# An antibody Fv against a Chromobacterium helix-turn-helix protein

Target sequence: MTLNTLPIPRTLSTGEFAQAIGLQPQTIRKTYSKNGHALGIRPKKLPNGKLRWLEEDIVRLLKGDAV

Starting Fv: VH: QVQLVQSGAEVKKPGSSVKVSCKASGGFSHYYNFGWVRQAPGQGLEWVGSVISYNGKTNYARKFQGRVTITADKSSNIAYMELTSLRFEDTAVYYCARVLGPYDIPLGPYYQKLISVWGQGTTVTVSS VL: QSALTQPPSASGSPGQSVTISCTGTYNNIGKYNSVSWYQQHAGKVPKLMIFEDDIRYSGVPDRFSGSKSGNTASLTVSGLQAEDEADYYCSSYDSSTNGLVFGGGTKLTVL

Folding the sequences together gives this model.
Amino acid sequence: MTLNTLPIPRTLSTGEFAQAIGLQPQTIRKTYSKNGHALGIRPKKLPNGKLRWLEEDIVRLLKGDAV
Amino acid sequence: QVQLVQSGAEVKKPGSSVKVSCKASGGFSHYYNFGWVRQAPGQGLEWVGSVISYNGKTNYARKFQGRVTITADKSSNIAYMELTSLRFEDTAVYYCARVLGPYDIPLGPYYQKLISVWGQGTTVTVSS
Amino acid sequence: QSALTQPPSASGSPGQSVTISCTGTYNNIGKYNSVSWYQQHAGKVPKLMIFEDDIRYSGVPDRFSGSKSGNTASLTVSGLQAEDEADYYCSSYDSSTNGLVFGGGTKLTVL
């Protein structure tokens, strides 16, 4: 489903994601390494190996509304 | 970094009410799901309920239904828990909590709900 | 009564392993809901140790491990150390109430 948002979705680094939810970045990296996702979210992996997390997914996680 | 700072200790008489506050700091705090957990002296952790700051939606444990009101002011990022008709057994430390989820874990029907950040706690003492 | 059942106490000698059980019902662990574990030292606030059944939070030593089978989750502490003496609580999403539930807690004593 496409949200009524900007043409290019906003994304966060793993450090910014961790800060937003009150967890350590290393926890998110370890969970991603094990499962391919963390906290129910699949990030984009850039060619340089860095992970990007969609802001809309993080907001959904923070709100805690049912999926 | 997310922090939850709670209001100070309260001493109350039976039959009265108490209102505890919890101020959140950090980005995205206006979307927070605030939980409340209490712990009576020498006892375990007990879920009280939660509120979603963004829309005011609440969840109350059945034990507290009818006596508890949990609210949030998203413009100030402060959540409140009010407990009425206080009894001696309501003496406890009341923790504010940053609640994540429920979220589903891919490749299964697994759901997780957890507390990522705890407040420092507010001691409420009910005595005559 | 706690919605999740834990033994009230557990003990072990330094270097040994101890396992703490957490048994739920159909509406929580039995409905495939994942378990988190919290550690609380005396007089301190609880802190997250394990979530999603077996994922260690950052800074939690490898000697802490979690597992789940059916309606029962387990926290195992291997290589027991004095600082592991604390209360341990399991927790799960409860589908029937849309809330969070806790076990009654287990006091772990290091002999």

The target is a helix-turn-helix domain-containing protein from Chromobacterium, possibly just one domain of it. Binder residues carry H: for the heavy chain or L: for the light chain, and target residues have no prefix. Numbering runs sequentially along each chain and follows no antibody scheme. All structures and binding effects here are computed predictions, not measurements.

At the site, CDR-H1 lies against the helical residues A20, V59, L62 and K63, and CDR-H2 also meets K63. CDR-H3 covers I21, G22, L23, L61 and the loop around L39 and G40. CDR-L2 follows a more polar stretch through Q24, T27, K30 and K34. Each variant is built on and compared with the template, the best design so far.

## CDR-H3 and CDR-H1 at the hydrophobic patch

The first variant is H:R98->Y/H:D104->Q, both in CDR-H3. The arginine only grazes I21 and L62, as the aspartate does G40 and V67. Carrying these swaps, the Fv is predicted to be a much stronger binder than the starting design, and it becomes the template. H:Y98 rests against I21 and hydrogen-bonds to the A20 backbone, while H:Q104 stays peripheral. Nearby, H:L100 shifts from L61 to L23. An aromatic ring plausibly suits this nonpolar surface better than a charged group, although this variant cannot separate the two swaps.

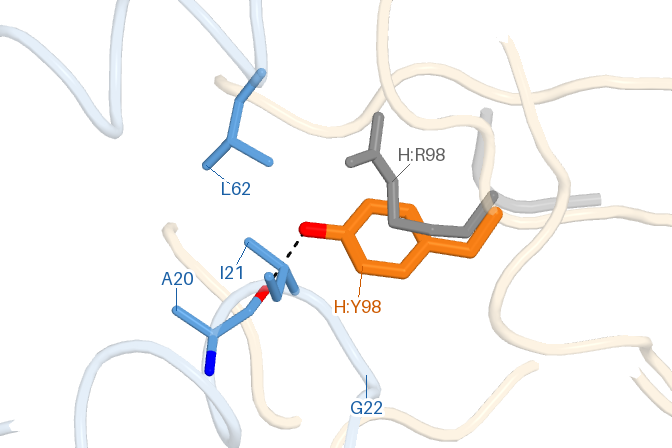
H:R98->Y beside A20, I21, G22 and L62, with the old side chain gray, the new one orange and target residues blue. Dashes in these pictures mark polar contacts in a single prediction; a bond that most other predictions lack is treated as absent in the text.

H:Y31->F/H:Y103->R changes a CDR-H1 tyrosine lying on V59, L62 and K63 and a CDR-H3 tyrosine lying on L39, G40 and L61. Following these swaps, the modeled complex shows impaired binding, and the template stays. H:F31 keeps the same partners. H:R103 loses L39, hydrogen-bonds to the G40 backbone and forms a salt bridge with D57, but also approaches the positive R60. Repulsion and lost aromatic packing may outweigh the new polar bonds, though the missing hydroxyl of H:F31 could also matter.

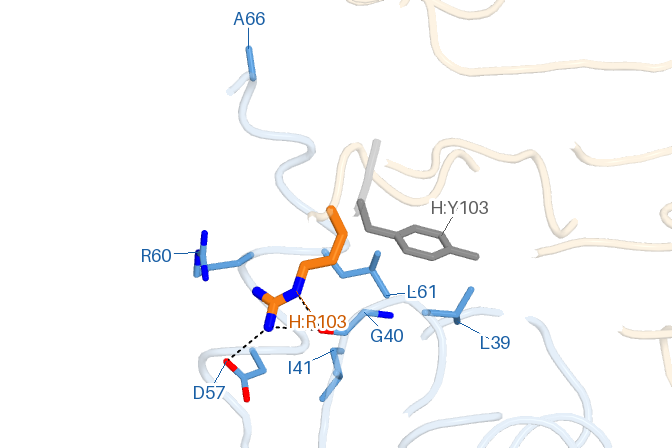
H:Y103->R among L39, G40, D57, R60 and L61.

H:Y98->R restores the arginine in place of the tyrosine that contacts A20 and I21, leaving H:Q104 as it is. The modeled complex suggests that this loosens binding, so H:Y98 is kept. Arginine also bonds to the A20 backbone, but the packing against I21 disappears and H:F28 loses E55 and V59. The tyrosine thus accounts for at least part of the earlier gain, probably through its ring, since either residue can supply the hydrogen bond.

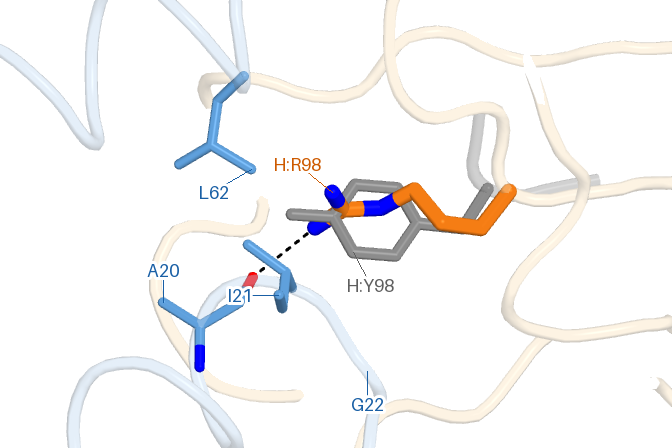
H:Y98->R beside A20, I21, G22 and L62.

H:S116->T alters a serine near the end of CDR-H3 that hydrogen-bonds to the I21 backbone and touches G22 and L23. Adding this swap is expected to make binding about the same, and the template is retained. Threonine preserves these contacts, which suggests that its hydroxyl does the same job and that there is room for the methyl group.

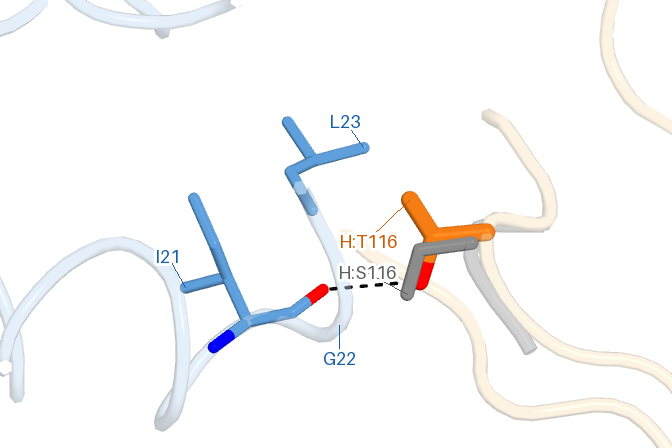
H:S116->T next to I21, G22 and L23.

## CDR-L2, CDR-H2 and their CDR-H3 neighbors

L:E52->K reverses the charge of a CDR-L2 residue in glancing contact with T31, N35 and L39. With this swap introduced, the predicted verdict is impairment, and the glutamate stays. Lysine only brushes N35, and L:I55 loses its contact with K34. A positive charge may be unwelcome near the helix that presents K30 and K34.

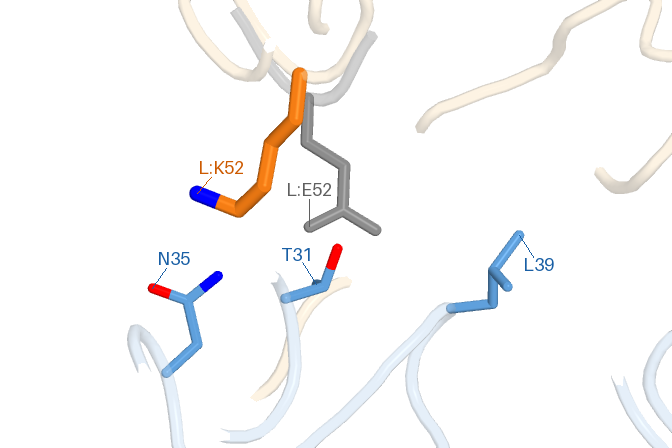
L:E52->K near T31, N35 and L39.

H:Y54->W enlarges a CDR-H2 ring that leans on K63. Carrying it, the Fv is predicted to bind much as the template does, so the swap is not kept. Tryptophan meets the same lysine and finds no other partner, so its extra surface apparently goes unused.

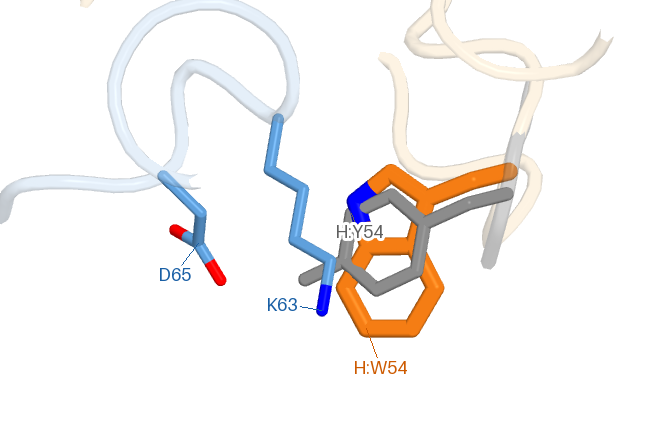
H:Y54->W beside K63 and D65.

H:G101->D/L:R56->S replaces a CDR-H3 glycine that skims L61 and G64 and a CDR-L2 arginine that, in this template, lightly touches T27. Following these swaps, the complex shows severely impaired binding in the prediction, and both are discarded. The Fv cannot be placed reliably on the target, leaving no new contacts to read. Aspartate may crowd the interface or distort the loop, but either swap could be responsible.

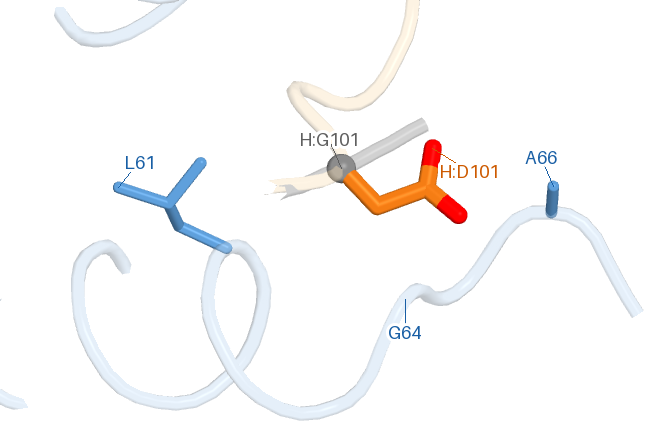
H:G101->D with L61, G64 and A66.

H:S116->D puts a carboxylate where the serine bonds to the I21 backbone, beside G22 and L23. The model suggests that this greatly loosens binding, and serine is retained. Aspartate still touches G22 and L23, but the hydrogen bond is gone. Serine and threonine can both donate to a backbone carbonyl, whereas ionized aspartate cannot. The likely cost is a lost bond together with an unpaired charge in a sheltered spot.

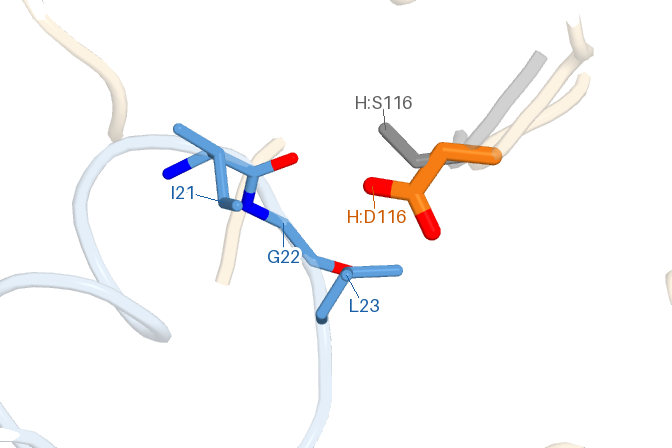
H:S116->D next to I21, G22 and L23.

H:Y103->V/L:D54->V removes the CDR-H3 ring covering L39, G40 and L61, along with the CDR-L2 aspartate salt-bridged to K34. Adding the pair is expected to make binding weaker, so the template stands. H:V103 reaches L39 and L61 but not G40, and L:V54 offers K34 only nonpolar contact. Reduced coverage and the lost charge pair are both plausible causes, and their shares are unknown.

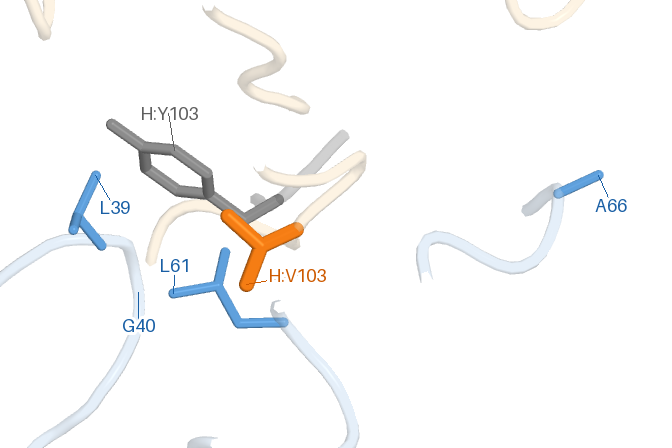
H:Y103->V among L39, G40, L61 and A66.

## The heavy-chain loops around A20 and L61 to G64

H:Y31->W enlarges the CDR-H1 ring that sits on V59, L62 and K63. The computed verdict for binding is essentially no change, and tyrosine stays. Tryptophan keeps the same partners, and a backbone hydrogen bond appears between H:G101 and L61 without evident benefit. Tyrosine seems to cover this patch adequately already.

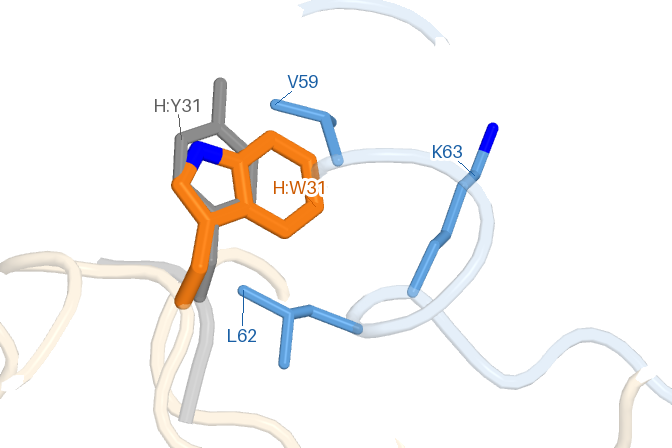
H:Y31->W against V59, L62 and K63.

H:G26->K adds a long, charged side chain to CDR-H1 where glycine just reaches Q19. Carrying it, the Fv is predicted to be a weaker binder than the template, and the swap is dropped. Lysine finds no lasting partner. H:V2 and H:S116 both lose G22, although H:Y54 gains a hydrogen bond to D65. Replacing glycine may alter the loop's shape and with it the seating of the Fv.

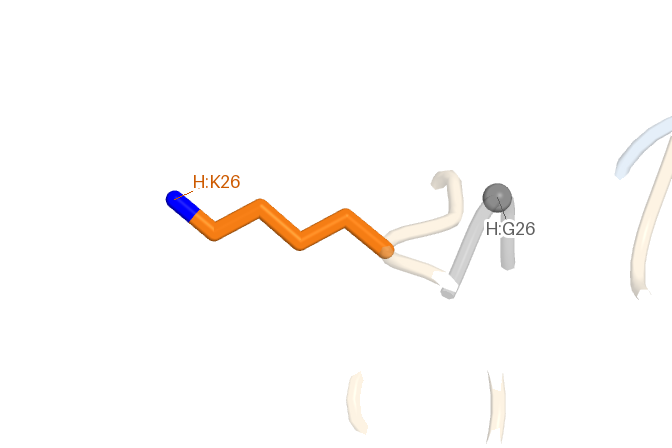
H:G26->K, with no target residue close enough to draw.

H:G101->N changes only the CDR-H3 glycine that skims L61 and G64. Following this swap, predicted binding is severely impaired, and glycine stays. No dependable bound arrangement emerges. Since asparagine is neutral and the light chain is untouched, neither a negative charge nor a second swap is needed for a large loss here. Limited space or a backbone shape that favors glycine is the likelier explanation.

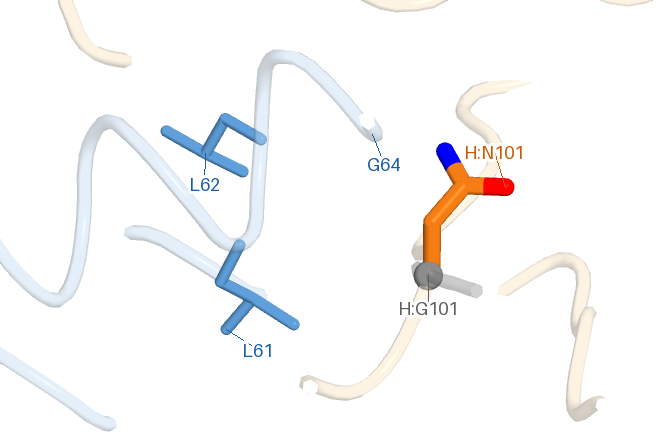
H:G101->N with L61, L62 and G64.

H:G27->S gives a small side chain to a CDR-H1 glycine in faint contact with A20. The modeled complex suggests that this loosens binding, so it is not carried forward. Serine touches A20 just as faintly, while H:L100 loses L23. That loss also occurs in the neutral H:S116->T variant, so the contacts do not explain the result.

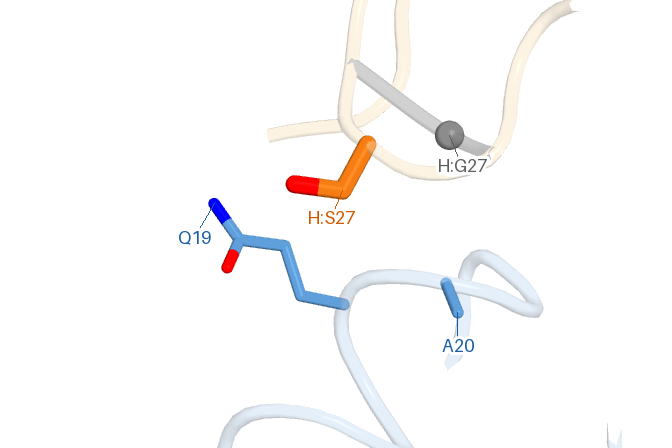
H:G27->S near Q19 and A20.

H:I52->E places an acid in CDR-H2 where isoleucine rests against K63. Adding it should leave predicted binding about the same, and the template is unchanged. Glutamate only grazes K63 and forms no salt bridge. The original contact appears dispensable, and putting opposite charges near each other does not ensure that they pair.

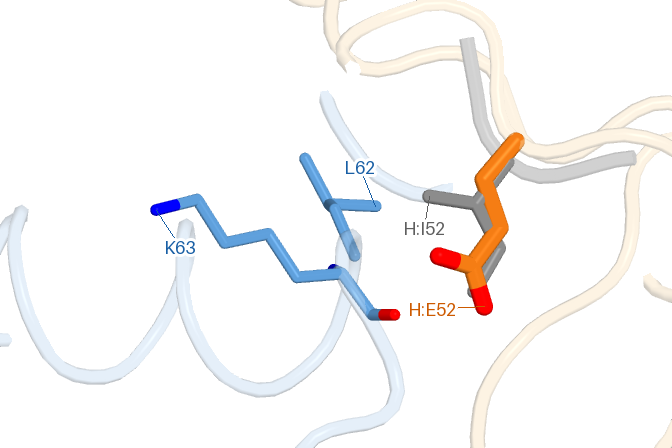
H:I52->E beside L62 and K63.

H:G101->Y puts an aromatic ring on the CDR-H3 glycine next to L61 and G64. With this swap introduced, the predicted verdict is a large impairment, and the template stays. Again the model yields no trustworthy placement. Acidic, neutral polar and aromatic replacements now share this outcome, which points to a need for glycine's small size or backbone freedom.

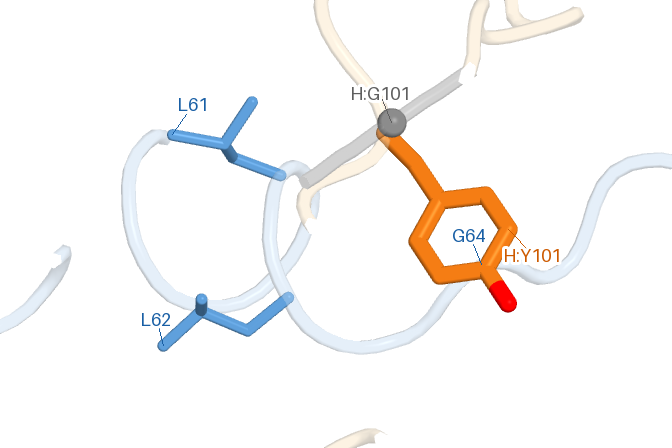
H:G101->Y with L61, L62 and G64.

H:Y54->F removes the hydroxyl from the CDR-H2 ring on K63. Carrying it, the Fv is expected to bind about as well as the template, which keeps its tyrosine. Phenylalanine maintains the K63 contact. With tyrosine, tryptophan and phenylalanine all comparable, neither ring size nor the hydroxyl seems important here.

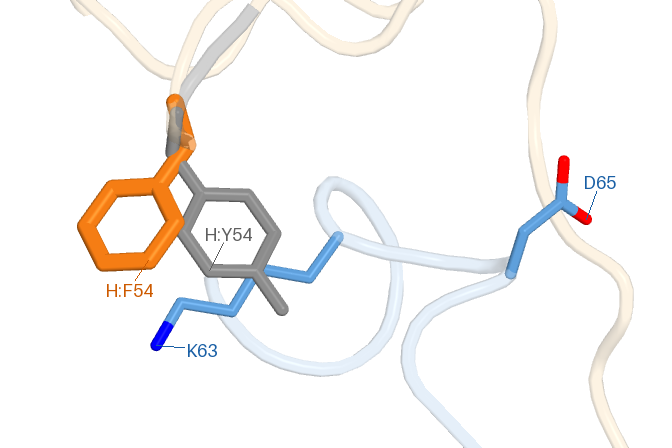
H:Y54->F beside K63 and D65.

## The edges at E55 and L23

H:S29->K lengthens a CDR-H1 residue that has no consistent contact with the target. Following this swap, the modeled complex shows improved binding, and the variant becomes the template. Lysine reaches E55 and forms a salt bridge, though it also comes near the positive R10. The attraction apparently outweighs the repulsion. Unlike the lysine in H:G26->K, this one has an acidic partner within reach and displaces no glycine.

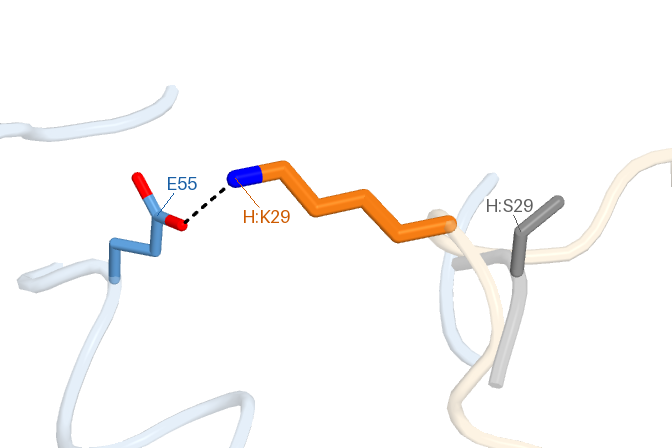
H:S29->K beside E55.

L:Y57->L changes a CDR-L2 tyrosine that spans L23, Q24 and T27. The modeled complex suggests that this tightens binding relative to the template carrying H:K29, and the swap is kept. Leucine contacts only L23. The side chain of L:S58 gives up its hydrogen bonding to T27, while H:P102 gains contact with A66. A compact aliphatic group may fit L23 better or let the Fv settle differently, but the contacts alone do not account for the gain.

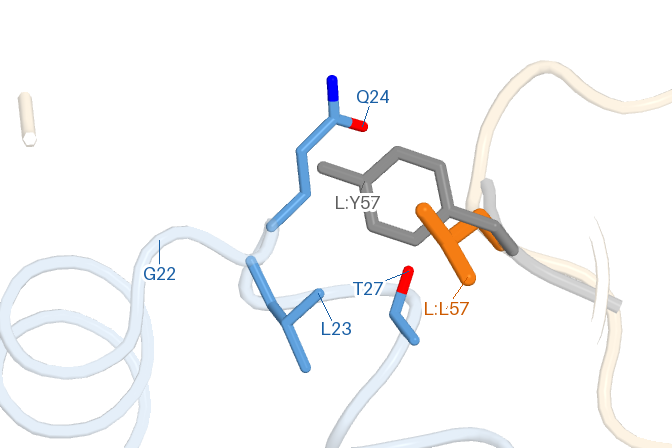
L:Y57->L near G22, L23, Q24 and T27.

## The whole interface

The best design overall carries H:R98->Y/H:D104->Q/H:S29->K/L:Y57->L. It is predicted to bind far better than the starting Fv, and its interface is modeled with confidence.

Final Fv: VH: QVQLVQSGAEVKKPGSSVKVSCKASGGFKHYYNFGWVRQAPGQGLEWVGSVISYNGKTNYARKFQGRVTITADKSSNIAYMELTSLRFEDTAVYYCAYVLGPYQIPLGPYYQKLISVWGQGTTVTVSS VL: QSALTQPPSASGSPGQSVTISCTGTYNNIGKYNSVSWYQQHAGKVPKLMIFEDDIRLSGVPDRFSGSKSGNTASLTVSGLQAEDEADYYCSSYDSSTNGLVFGGGTKLTVL

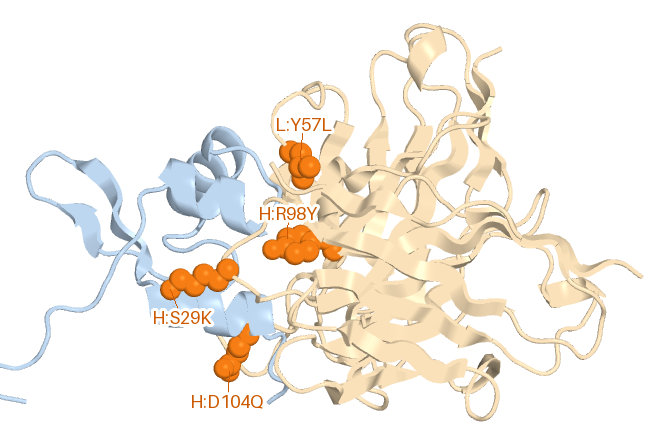
The final complex, with the target pale blue, the binder pale orange and side chains that differ from the start shown as orange spheres.

The predictions favor a binder that covers the nonpolar surface around A20, I21, V59, L61 and L62 with aromatic and aliphatic side chains. The clearest case is H:Y98, which combines ring packing with a hydrogen bond to the A20 backbone. H:F28, H:Y31, H:L100 and H:Y103 complete this cover, although H:F28 and H:L100 are never varied and H:Y103 changes only alongside other swaps. CDR-H3 also appears to need glycine at H:101 and a small hydroxyl-bearing residue, serine or threonine, at H:116.

Around the edges, the models favor lysine at H:29 to pair with E55 and leucine at L:57 against L23. Keeping L:D54 opposite K34 is consistent with the results, though its effect is not isolated. Larger rings at H:31 and H:54 bring no predicted gain, and neither does an acid at H:52. The swaps to avoid most are a side chain at H:101 and aspartate at H:116. Arginine at H:98, lysine at L:52 or H:26, and serine at H:27 also weaken predicted binding.